Designing a minibinder against a DUF4176 protein from Collinsella

The binder covers a surface of the Collinsella DUF4176 domain-containing protein where strands and loops lie beside a helical stretch. Aromatic and aliphatic side chains make up much of this surface, with charged residues among them.

Target sequence: MIAKEDWLPVGSVVMVEGALRPLMVAGVMALDGKTNRYWDYVGVPYPEGRAGSDEGYFFDKGMVERLCQLGYLDDRGYAFQVFLEANTPAFERMRGEGRDADEGE

Starting binder, 88 residues: VKKSRYTYFEEDGREAYEAALGKLKRRARERGDEELEEEIERALRDLEEELEEDDEDDGKKSFSFFGFPEEFADFLAEVVRRLRRLRQ

Modelled complex:
């Protein structure tokens, strides 16, 4: 099983804290262009999906309350997971490792 | 959660790819798969040679994650497939 600190594959369906409906993971290591904030995930509403342009709902691993469905994983999917694990330190530096400490007050 | 436009992380994917190969090389060594370990070492060497060519300042931009060449993804997938099939 995938632990909470592991990356969920795109295509997973989750219940996220504060959401009224499940979200489908549409992207990982996402940048919100309006706030210039990085998030672990961006999702779209289940079951209708993306309603239009590039809009999505951002959330972090800690906000995931329940895994409803694990996304599809084949060899390429698992290879992407290895890539994400390897890229995590760079991602965390970019989102402001020093700012995480300040925001955690 | 909040509705907004988004893009994906745009850091240089070369560093991440190199790190992924390092993790898989260690796994290949732990499994005793010397052939796979050598294949991974060769891939890492080829990546270093690309860096040493010093082609203008554009080299790093061409390795963004969304510009991830198919051959890199194919190689990672092949390594993962091999390691998963030999799992003990």
């Amino acid at each position: 099983m995938i632990a909470k600190e592991d990356w969920l594959p795109v295509g997973s369906v989750v219940m996220v804290e504060g959401a009224l409906r499940p979200l489908m993971v549409a992207g990982v290591m996402a940048l919100d262009g309006k706030t210039n904030r990085y998030w672990d995930y961006v999702g779209v509403p289940y079951p209708e999906g993306r309603a239009g342009s590039d809009e999505g709902y951002f959330f972090d691993k800690g906000m995931v309350e329940r895994l409803c469905q694990l996304g599809y994983l084949d060899d390429r999917g698992y290879a992407f997971q290895v890539f994400l694990e390897a890229n995590t330190p760079a991602f965390e530096r970019m989102r402001g490792e020093g700012r995480d400490a300040d925001e955690g007050e | 959660v909040k509705k907004s436009r988004y893009t994906y992380f745009e850091e240089d994917g070369r560093e991440a790819y190199e790190a992924a190969l390092g993790k898989l090389k260690r796994r290949a060594r732990e499994r005793g798969d010397e052939e796979l370990e050598e294949e991974i070492e060769r891939a890492l060497r080829d990546l270093e040679e690309e860096l040493e060519e010093d082609d203008e300042d554009d080299g790093k931009k061409s390795f963004s994650f969304f510009g991830f060449p198919e051959e890199f993804a194919d190689f990672l997938a092949e390594v993962v497939r091999r390691l998963r099939r030999l799992r003990q």

At the start, the binder's first helix lies against target Val82, Phe83 and Ala86, and its third helix forms salt bridges with target Asp75 and Arg76. Binder Phe9, in the N-terminal loop, sits among target Met29, Tyr38, Phe91 and Met94. All structures and changes in binding described here come from computation, not measurement. Each mutant is made from, and compared with, the best design so far, called the baseline, and every swap is in the binder.

The first mutant changes alanine 20 to lysine and glutamate 70 to alanine, and is predicted to bind much more weakly. In the baseline, Ala20 rests on target Val82 and binder Glu70 pairs with target Arg76. The mutant cannot be placed reliably on the target. Crowding by lysine and loss of the salt bridge are both plausible causes.

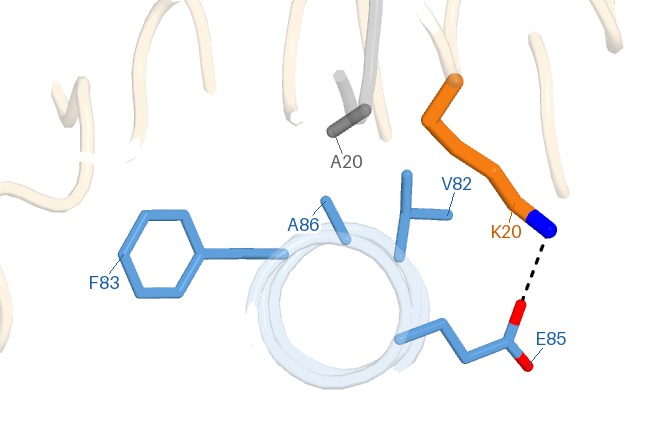
Alanine 20 to lysine, with the old side chain in gray, the new in orange, and target Val82, Phe83, Glu85 and Ala86 in blue. These views use one predicted model apiece and draw its polar contacts as dashes; the text follows the consensus of the predictions, so the two can differ.

Swapping valine 1 to alanine, lysine 23 to arginine, leucine 24 to tyrosine and glutamate 70 to aspartate is expected to hurt. Binder Lys23 and Leu24 normally touch target Ala86 and Val82, respectively. Tyrosine may be too bulky there, or aspartate too short to pair well with target Arg76, but no dependable structure emerges to decide the matter.

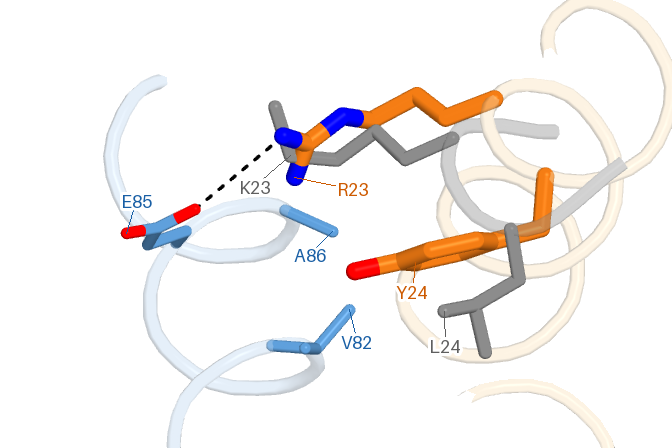
Lysine 23 to arginine and leucine 24 to tyrosine, beside target Val82, Glu85 and Ala86.

Together, lysine 3 to arginine, serine 4 to glycine, tyrosine 8 to phenylalanine and glycine 67 to phenylalanine are predicted to improve binding greatly. The old residues made little or no contact. Now binder Arg3 forms a salt bridge with target Glu55 and lies against target Tyr57, while binder Gly4 and Lys2 make backbone hydrogen bonds to target Gly56 and Phe58. Binder Phe8 settles onto target Gly27, Val28, Ala30 and Val42, a nonpolar patch that probably suits a ring without a hydroxyl. Binder Phe67 finds no lasting contact. The gain seems to come from the N-terminal loop, though no swap is isolated. This mutant becomes the baseline.

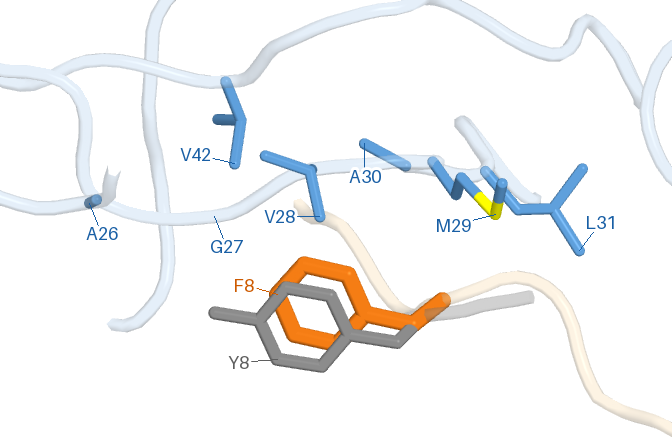
Tyrosine 8 to phenylalanine, with target Ala26 through Leu31 and Val42.

Changing phenylalanine 9 to tyrosine and aspartate 74 to asparagine is predicted to be strongly deleterious. Binder Phe9 occupies the hydrophobic pocket around target Met29 and Phe91, and binder Asp74 pairs with target Arg76. The mutant's placement is uncertain, but asparagine lacks the charge for that salt bridge, which may explain the loss.

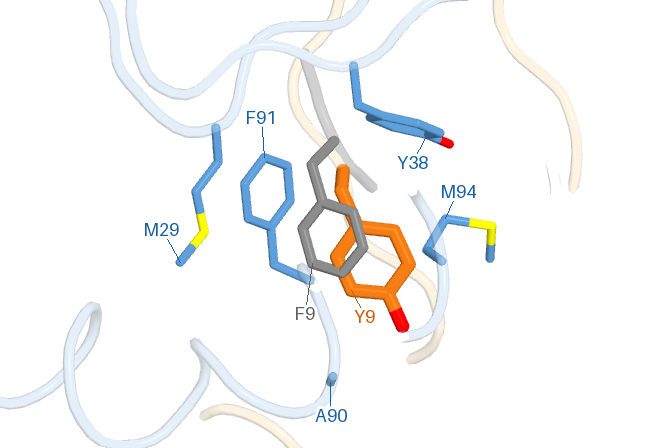
Phenylalanine 9 to tyrosine, among target Met29, Tyr38, Ala90, Phe91 and Met94.

A mutant combining lysine 23 to tyrosine, arginine 27 to lysine, phenylalanine 66 to leucine and arginine 84 to asparagine is predicted to bind far more weakly. In the baseline, these positions respectively meet target Ala86, Glu85, the Val28, Met29 and Phe80 patch, and Tyr78. The smaller residues at 66 and 84 may give up packing, although there is no trustworthy complex to inspect.

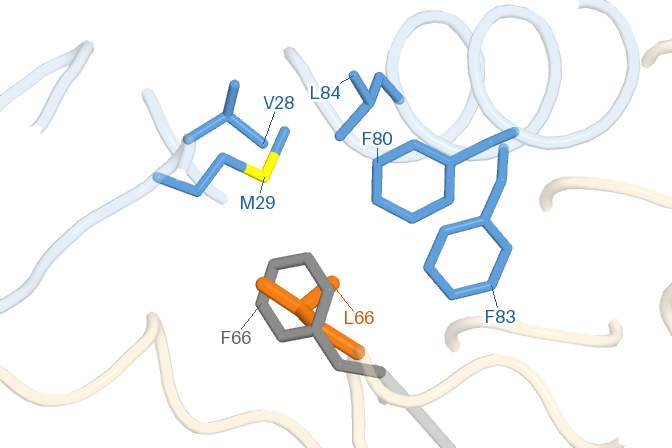
Phenylalanine 66 to leucine, near target Val28, Met29, Phe80, Phe83 and Leu84.

Valine 1 to leucine, phenylalanine 9 to valine, phenylalanine 66 to tyrosine and arginine 84 to phenylalanine are jointly expected to hurt badly. Binder Val1 had touched target Val16, Ala19 and Tyr57, and the other positions also met hydrophobic side chains. The new contacts are unresolved, but valine at 9 is probably too small to fill the space a ring occupied.

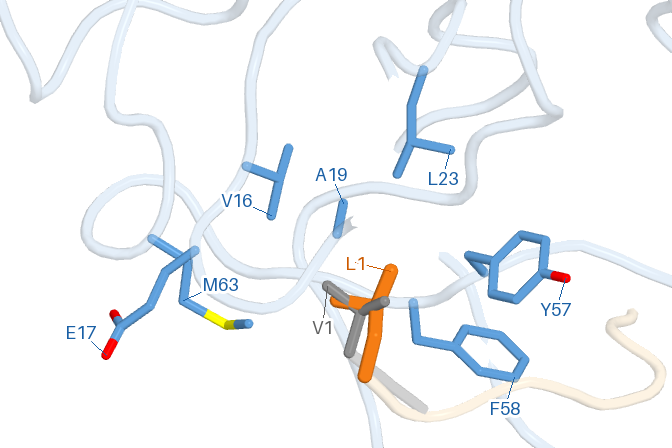
Valine 1 to leucine, near target Val16, Ala19, Tyr57 and Phe58.

With tyrosine 6 to valine, phenylalanine 8 to leucine, alanine 19 to lysine and phenylalanine 68 to leucine, the design is predicted to bind more weakly. Position 6 trades broad packing around target Val42 and Phe58 for a backbone bond to target Asp54. Binder Leu8 only grazes target Leu31, and binder Phe9 loses its backbone bond to target Met29. Contacts at 19 and 68 change little, which points toward the missing rings at 6 and 8.

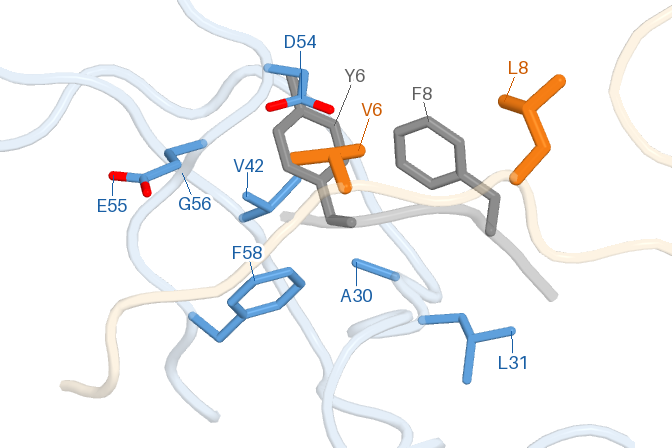
Tyrosine 6 to valine and phenylalanine 8 to leucine, with target Leu31, Val42, Asp54 and Phe58.

Pairing arginine 5 to isoleucine with arginine 84 to leucine is predicted to be very harmful. Position 84 still touches target Tyr78, but position 5 leaves target Glu55 for the nonpolar target Val42 and Phe58. The binder shifts, making backbone bonds to target Leu31 and Gly33 and losing the one to target Phe58. A hydrophobic residue at 5 may draw the loop into a less favorable alignment.

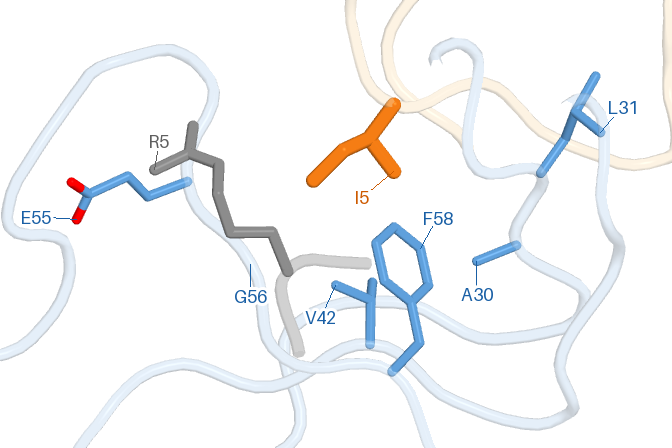
Arginine 5 to isoleucine, with the old binder overlaid on the new pose, near target Val42, Glu55 and Phe58.

Swapping lysine 23 to leucine and serine 62 to proline is predicted to be beneficial. Where lysine touched target Ala86, leucine also reaches target Val82 and Glu85, and its branched nonpolar side chain plausibly fits this helix face better. Binder Ala73 gains contact with target Arg76. Position 62 has no steady contact before or after, though proline could contribute by stiffening its loop. Both swaps enter the baseline.

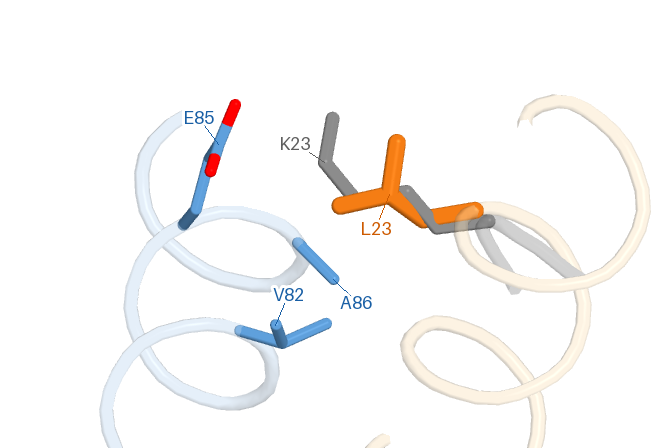
Lysine 23 to leucine, against target Val82, Glu85 and Ala86.

The combination of lysine 2 to tryptophan, arginine 5 to isoleucine, tyrosine 6 to leucine and arginine 81 to asparagine is predicted to impair binding severely. Salt bridges from binder Arg5 to target Asp54 and from binder Arg81 to target Asp75 disappear. In the shifted binder, Trp2 lies on target Ala26 and Val42, Ile5 lies on target Val28 and Met29, and position 6 disengages. The new hydrophobic contacts apparently fail to compensate.

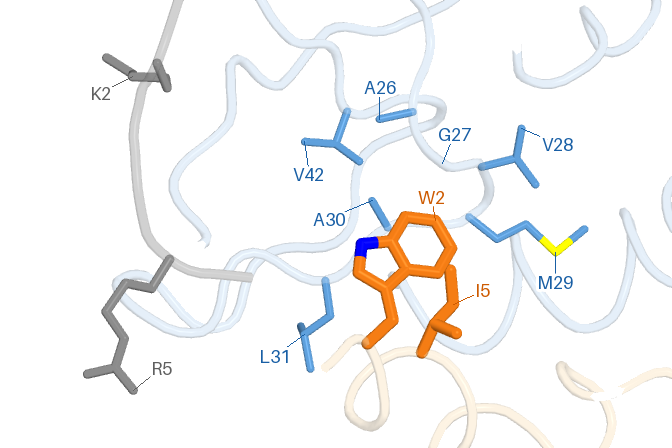
Lysine 2 to tryptophan and arginine 5 to isoleucine, with the old binder overlaid on the new pose, near target Ala26 through Leu31 and Val42.

Changing valine 1 to glutamine, lysine 2 to alanine, arginine 3 to lysine and arginine 5 to tyrosine is expected to hurt. Positions 1 and 2 let go of the target, and position 3 loses its salt bridge to target Glu55. Binder Tyr5 takes up target Val42 and Phe58, the former partners of binder Tyr6, suggesting that the loop has slipped along the surface.

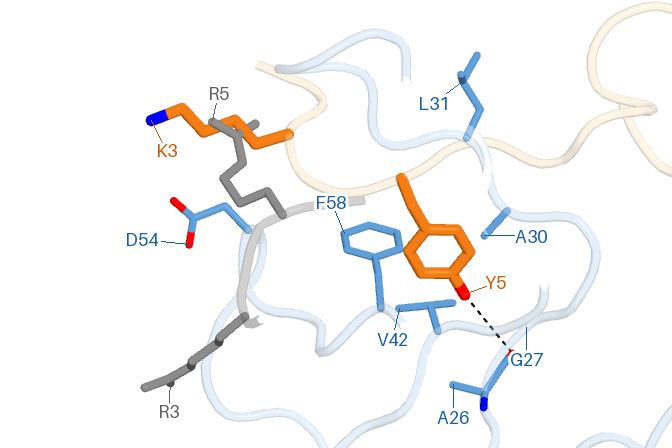
Arginine 5 to tyrosine and arginine 3 to lysine, with the old binder overlaid on the new pose, near target Val42, Asp54 and Phe58.

A mutant carrying arginine 5 to tryptophan and phenylalanine 9 to tyrosine is predicted to bind more weakly. Position 5 abandons target Asp54 for target Ala26, Gly27, Val42 and Phe58. Binder Tyr9 keeps touching target Met29 but moves over to target Phe80 and Phe83, and the binder's tip loses packing. The displaced loop is a likely cause.

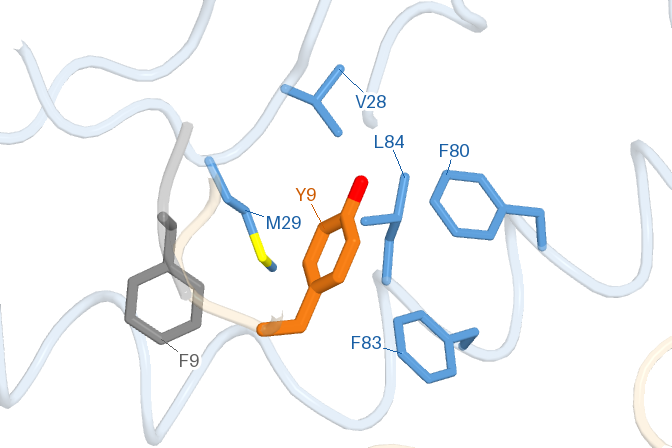
Phenylalanine 9 to tyrosine, with the old binder overlaid on the new pose, near target Met29, Phe80 and Phe83.

Arginine 5 to tryptophan with serine 64 to proline is predicted to be deleterious. Neither residue at 64 holds the target, while binder Trp5 again moves from target Asp54 to target Val42 and Phe58. The shift recurs with a different companion swap, which implicates tryptophan.

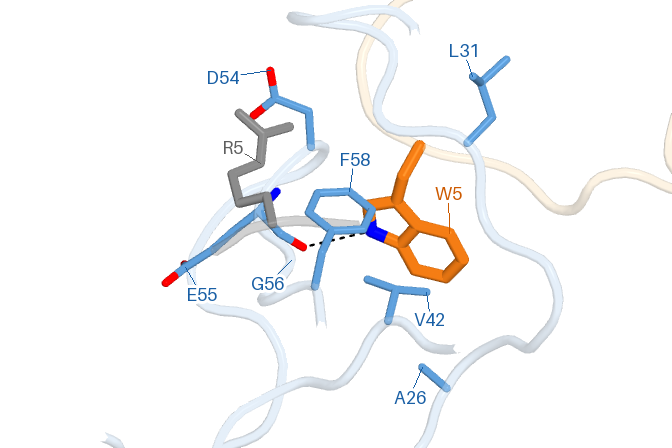
Arginine 5 to tryptophan, with the old binder overlaid on the new pose, near target Ala26, Val42, Asp54 and Phe58.

Swapping phenylalanine 9 to tyrosine and alanine 77 to valine is expected to hurt greatly. Of the pocket contacts at 9, only target Met94 remains. Binder Val77 touches target Asp75 and Arg76 as alanine did, but binder Ala73 loses target Arg76. The larger, branched valine may wedge the third helix away from the target.

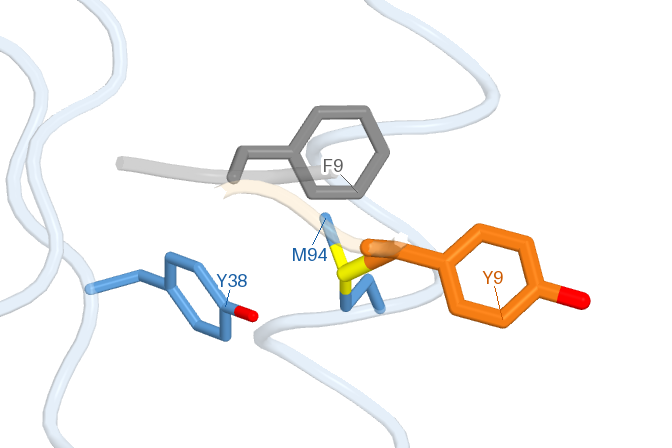
Phenylalanine 9 to tyrosine, with the old binder overlaid on the new pose, beside target Tyr38 and Met94.

Together, alanine 19 to proline and alanine 77 to valine are predicted to be highly deleterious. Position 19 goes from brushing target Ala86 to resting on it, and position 77 keeps its partners, while the N-terminal loop loses some packing. Valine again falls under suspicion, although proline may also distort the first helix.

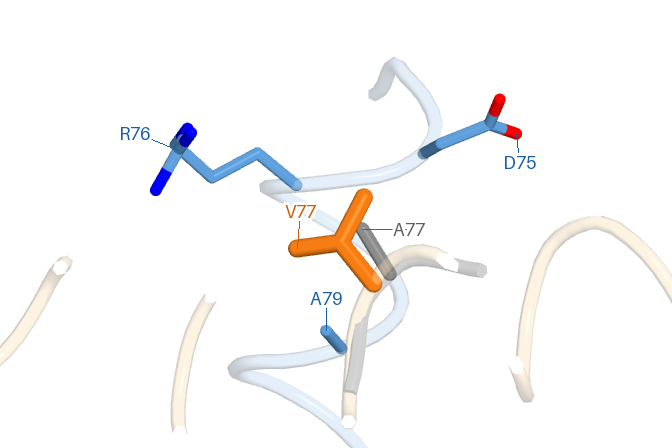
Alanine 77 to valine, beside target Asp75, Arg76 and Ala79.

Changing phenylalanine 63 to valine and aspartate 74 to arginine is predicted to impair binding sharply. The salt bridge from 74 to target Arg76 vanishes, and the like charges probably repel. Position 63 has no stable target contact in either form, though an effect on the binder's own fold cannot be excluded.

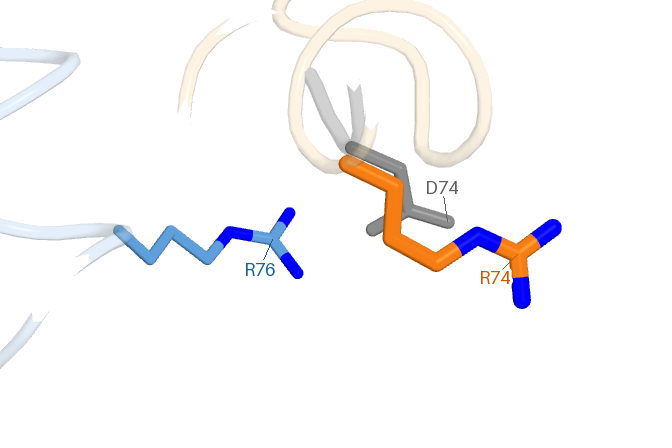
Aspartate 74 to arginine, with target Arg76.

The pair phenylalanine 9 to tyrosine and phenylalanine 68 to leucine is predicted to be roughly neutral. Binder Tyr9 keeps the backbone bond to target Met29 and most of the pocket, and binder Leu68 still meets target Phe83. Tyrosine thus seems tolerable at 9, so the earlier losses involving it probably owe more to its companion swaps. The baseline is unchanged.

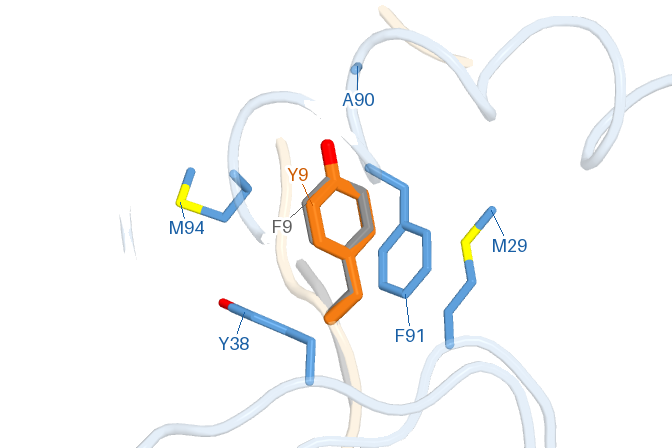
Phenylalanine 9 to tyrosine, with target Met29, Tyr38, Ala90, Phe91 and Met94.

With lysine 2 to leucine, tyrosine 6 to phenylalanine, phenylalanine 8 to tyrosine and phenylalanine 9 to serine, the mutant is predicted to bind much more weakly. The binder shifts, positions 2 and 9 detach, and position 6 moves to target Met29. Binder Tyr8 leaves the nonpolar strand patch and merely skims target Met29 and Met94. Small, polar serine is probably a poor substitute for the ring at 9.

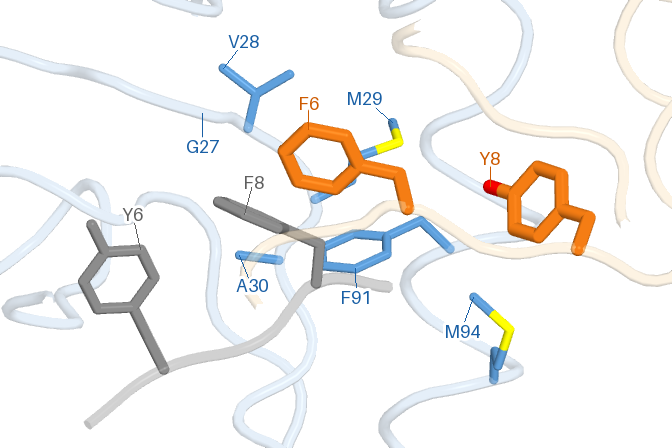
Tyrosine 6 to phenylalanine and phenylalanine 8 to tyrosine, with the old binder overlaid on the new pose, near target Gly27 through Ala30, Phe91 and Met94.

Swapping arginine 3 to methionine, tyrosine 6 to histidine, leucine 23 to phenylalanine and valine 80 to methionine is predicted to be very harmful. The helical positions keep their partners, and binder Met80 adds target Val82. The loop moves, however: position 3 loses target Glu55 and Tyr57, and position 6 exchanges its packing for a backbone bond to target Leu31. These loop changes seem the likelier cause.

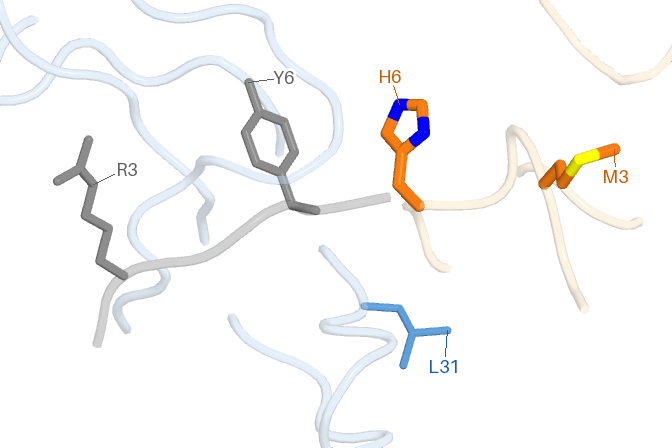
Tyrosine 6 to histidine and arginine 3 to methionine, with the old binder overlaid on the new pose, and target Leu31.

The best design overall carries lysine 3 to arginine, serine 4 to glycine, tyrosine 8 to phenylalanine, lysine 23 to leucine, serine 62 to proline and glycine 67 to phenylalanine. It is predicted to bind far more tightly than the start, with a confidently modelled interface.

Final sequence: VKRGRYTFFEEDGREAYEAALGLLKRRARERGDEELEEEIERALRDLEEELEEDDEDDGKKPFSFFFFPEEFADFLAEVVRRLRRLRQ

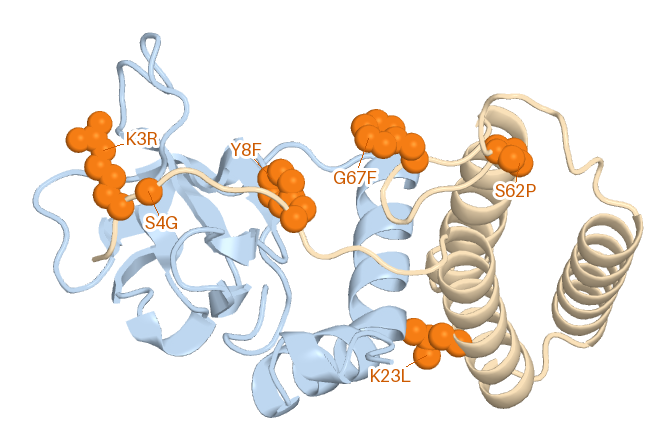
The whole final complex, with the target in pale blue, the binder in pale orange and side chains that differ from the start as orange spheres.

The predictions favor a binder whose N-terminal loop runs along the target's strands and adjoining loop, with backbone bonds from positions 2, 4, 7 and 9 to target Phe58, Gly56, Leu31 and Met29. The preferred loop has arginines at 3 and 5 facing target Glu55 and Asp54, glycine at 4, tyrosine at 6, phenylalanine at 8, and phenylalanine or tyrosine at 9. Against the target's helices, the predictions favor leucine at 23, hydrophobic residues at 24, 65, 66, 68 and 80, and small ones at 20 and 77. They also favor acids at 70 and 74 for target Arg76, and arginines at 27, 81 and 84 for target Glu85, Asp75 and Tyr78.

They disfavor hydrophobic or aromatic residues at 5, which consistently accompany a shifted binder, as well as small replacements for the rings at 6, 8 and 9, added bulk at 77, and loss of negative charge near target Arg76. Because every mutant combines swaps, these preferences for single positions remain inferences.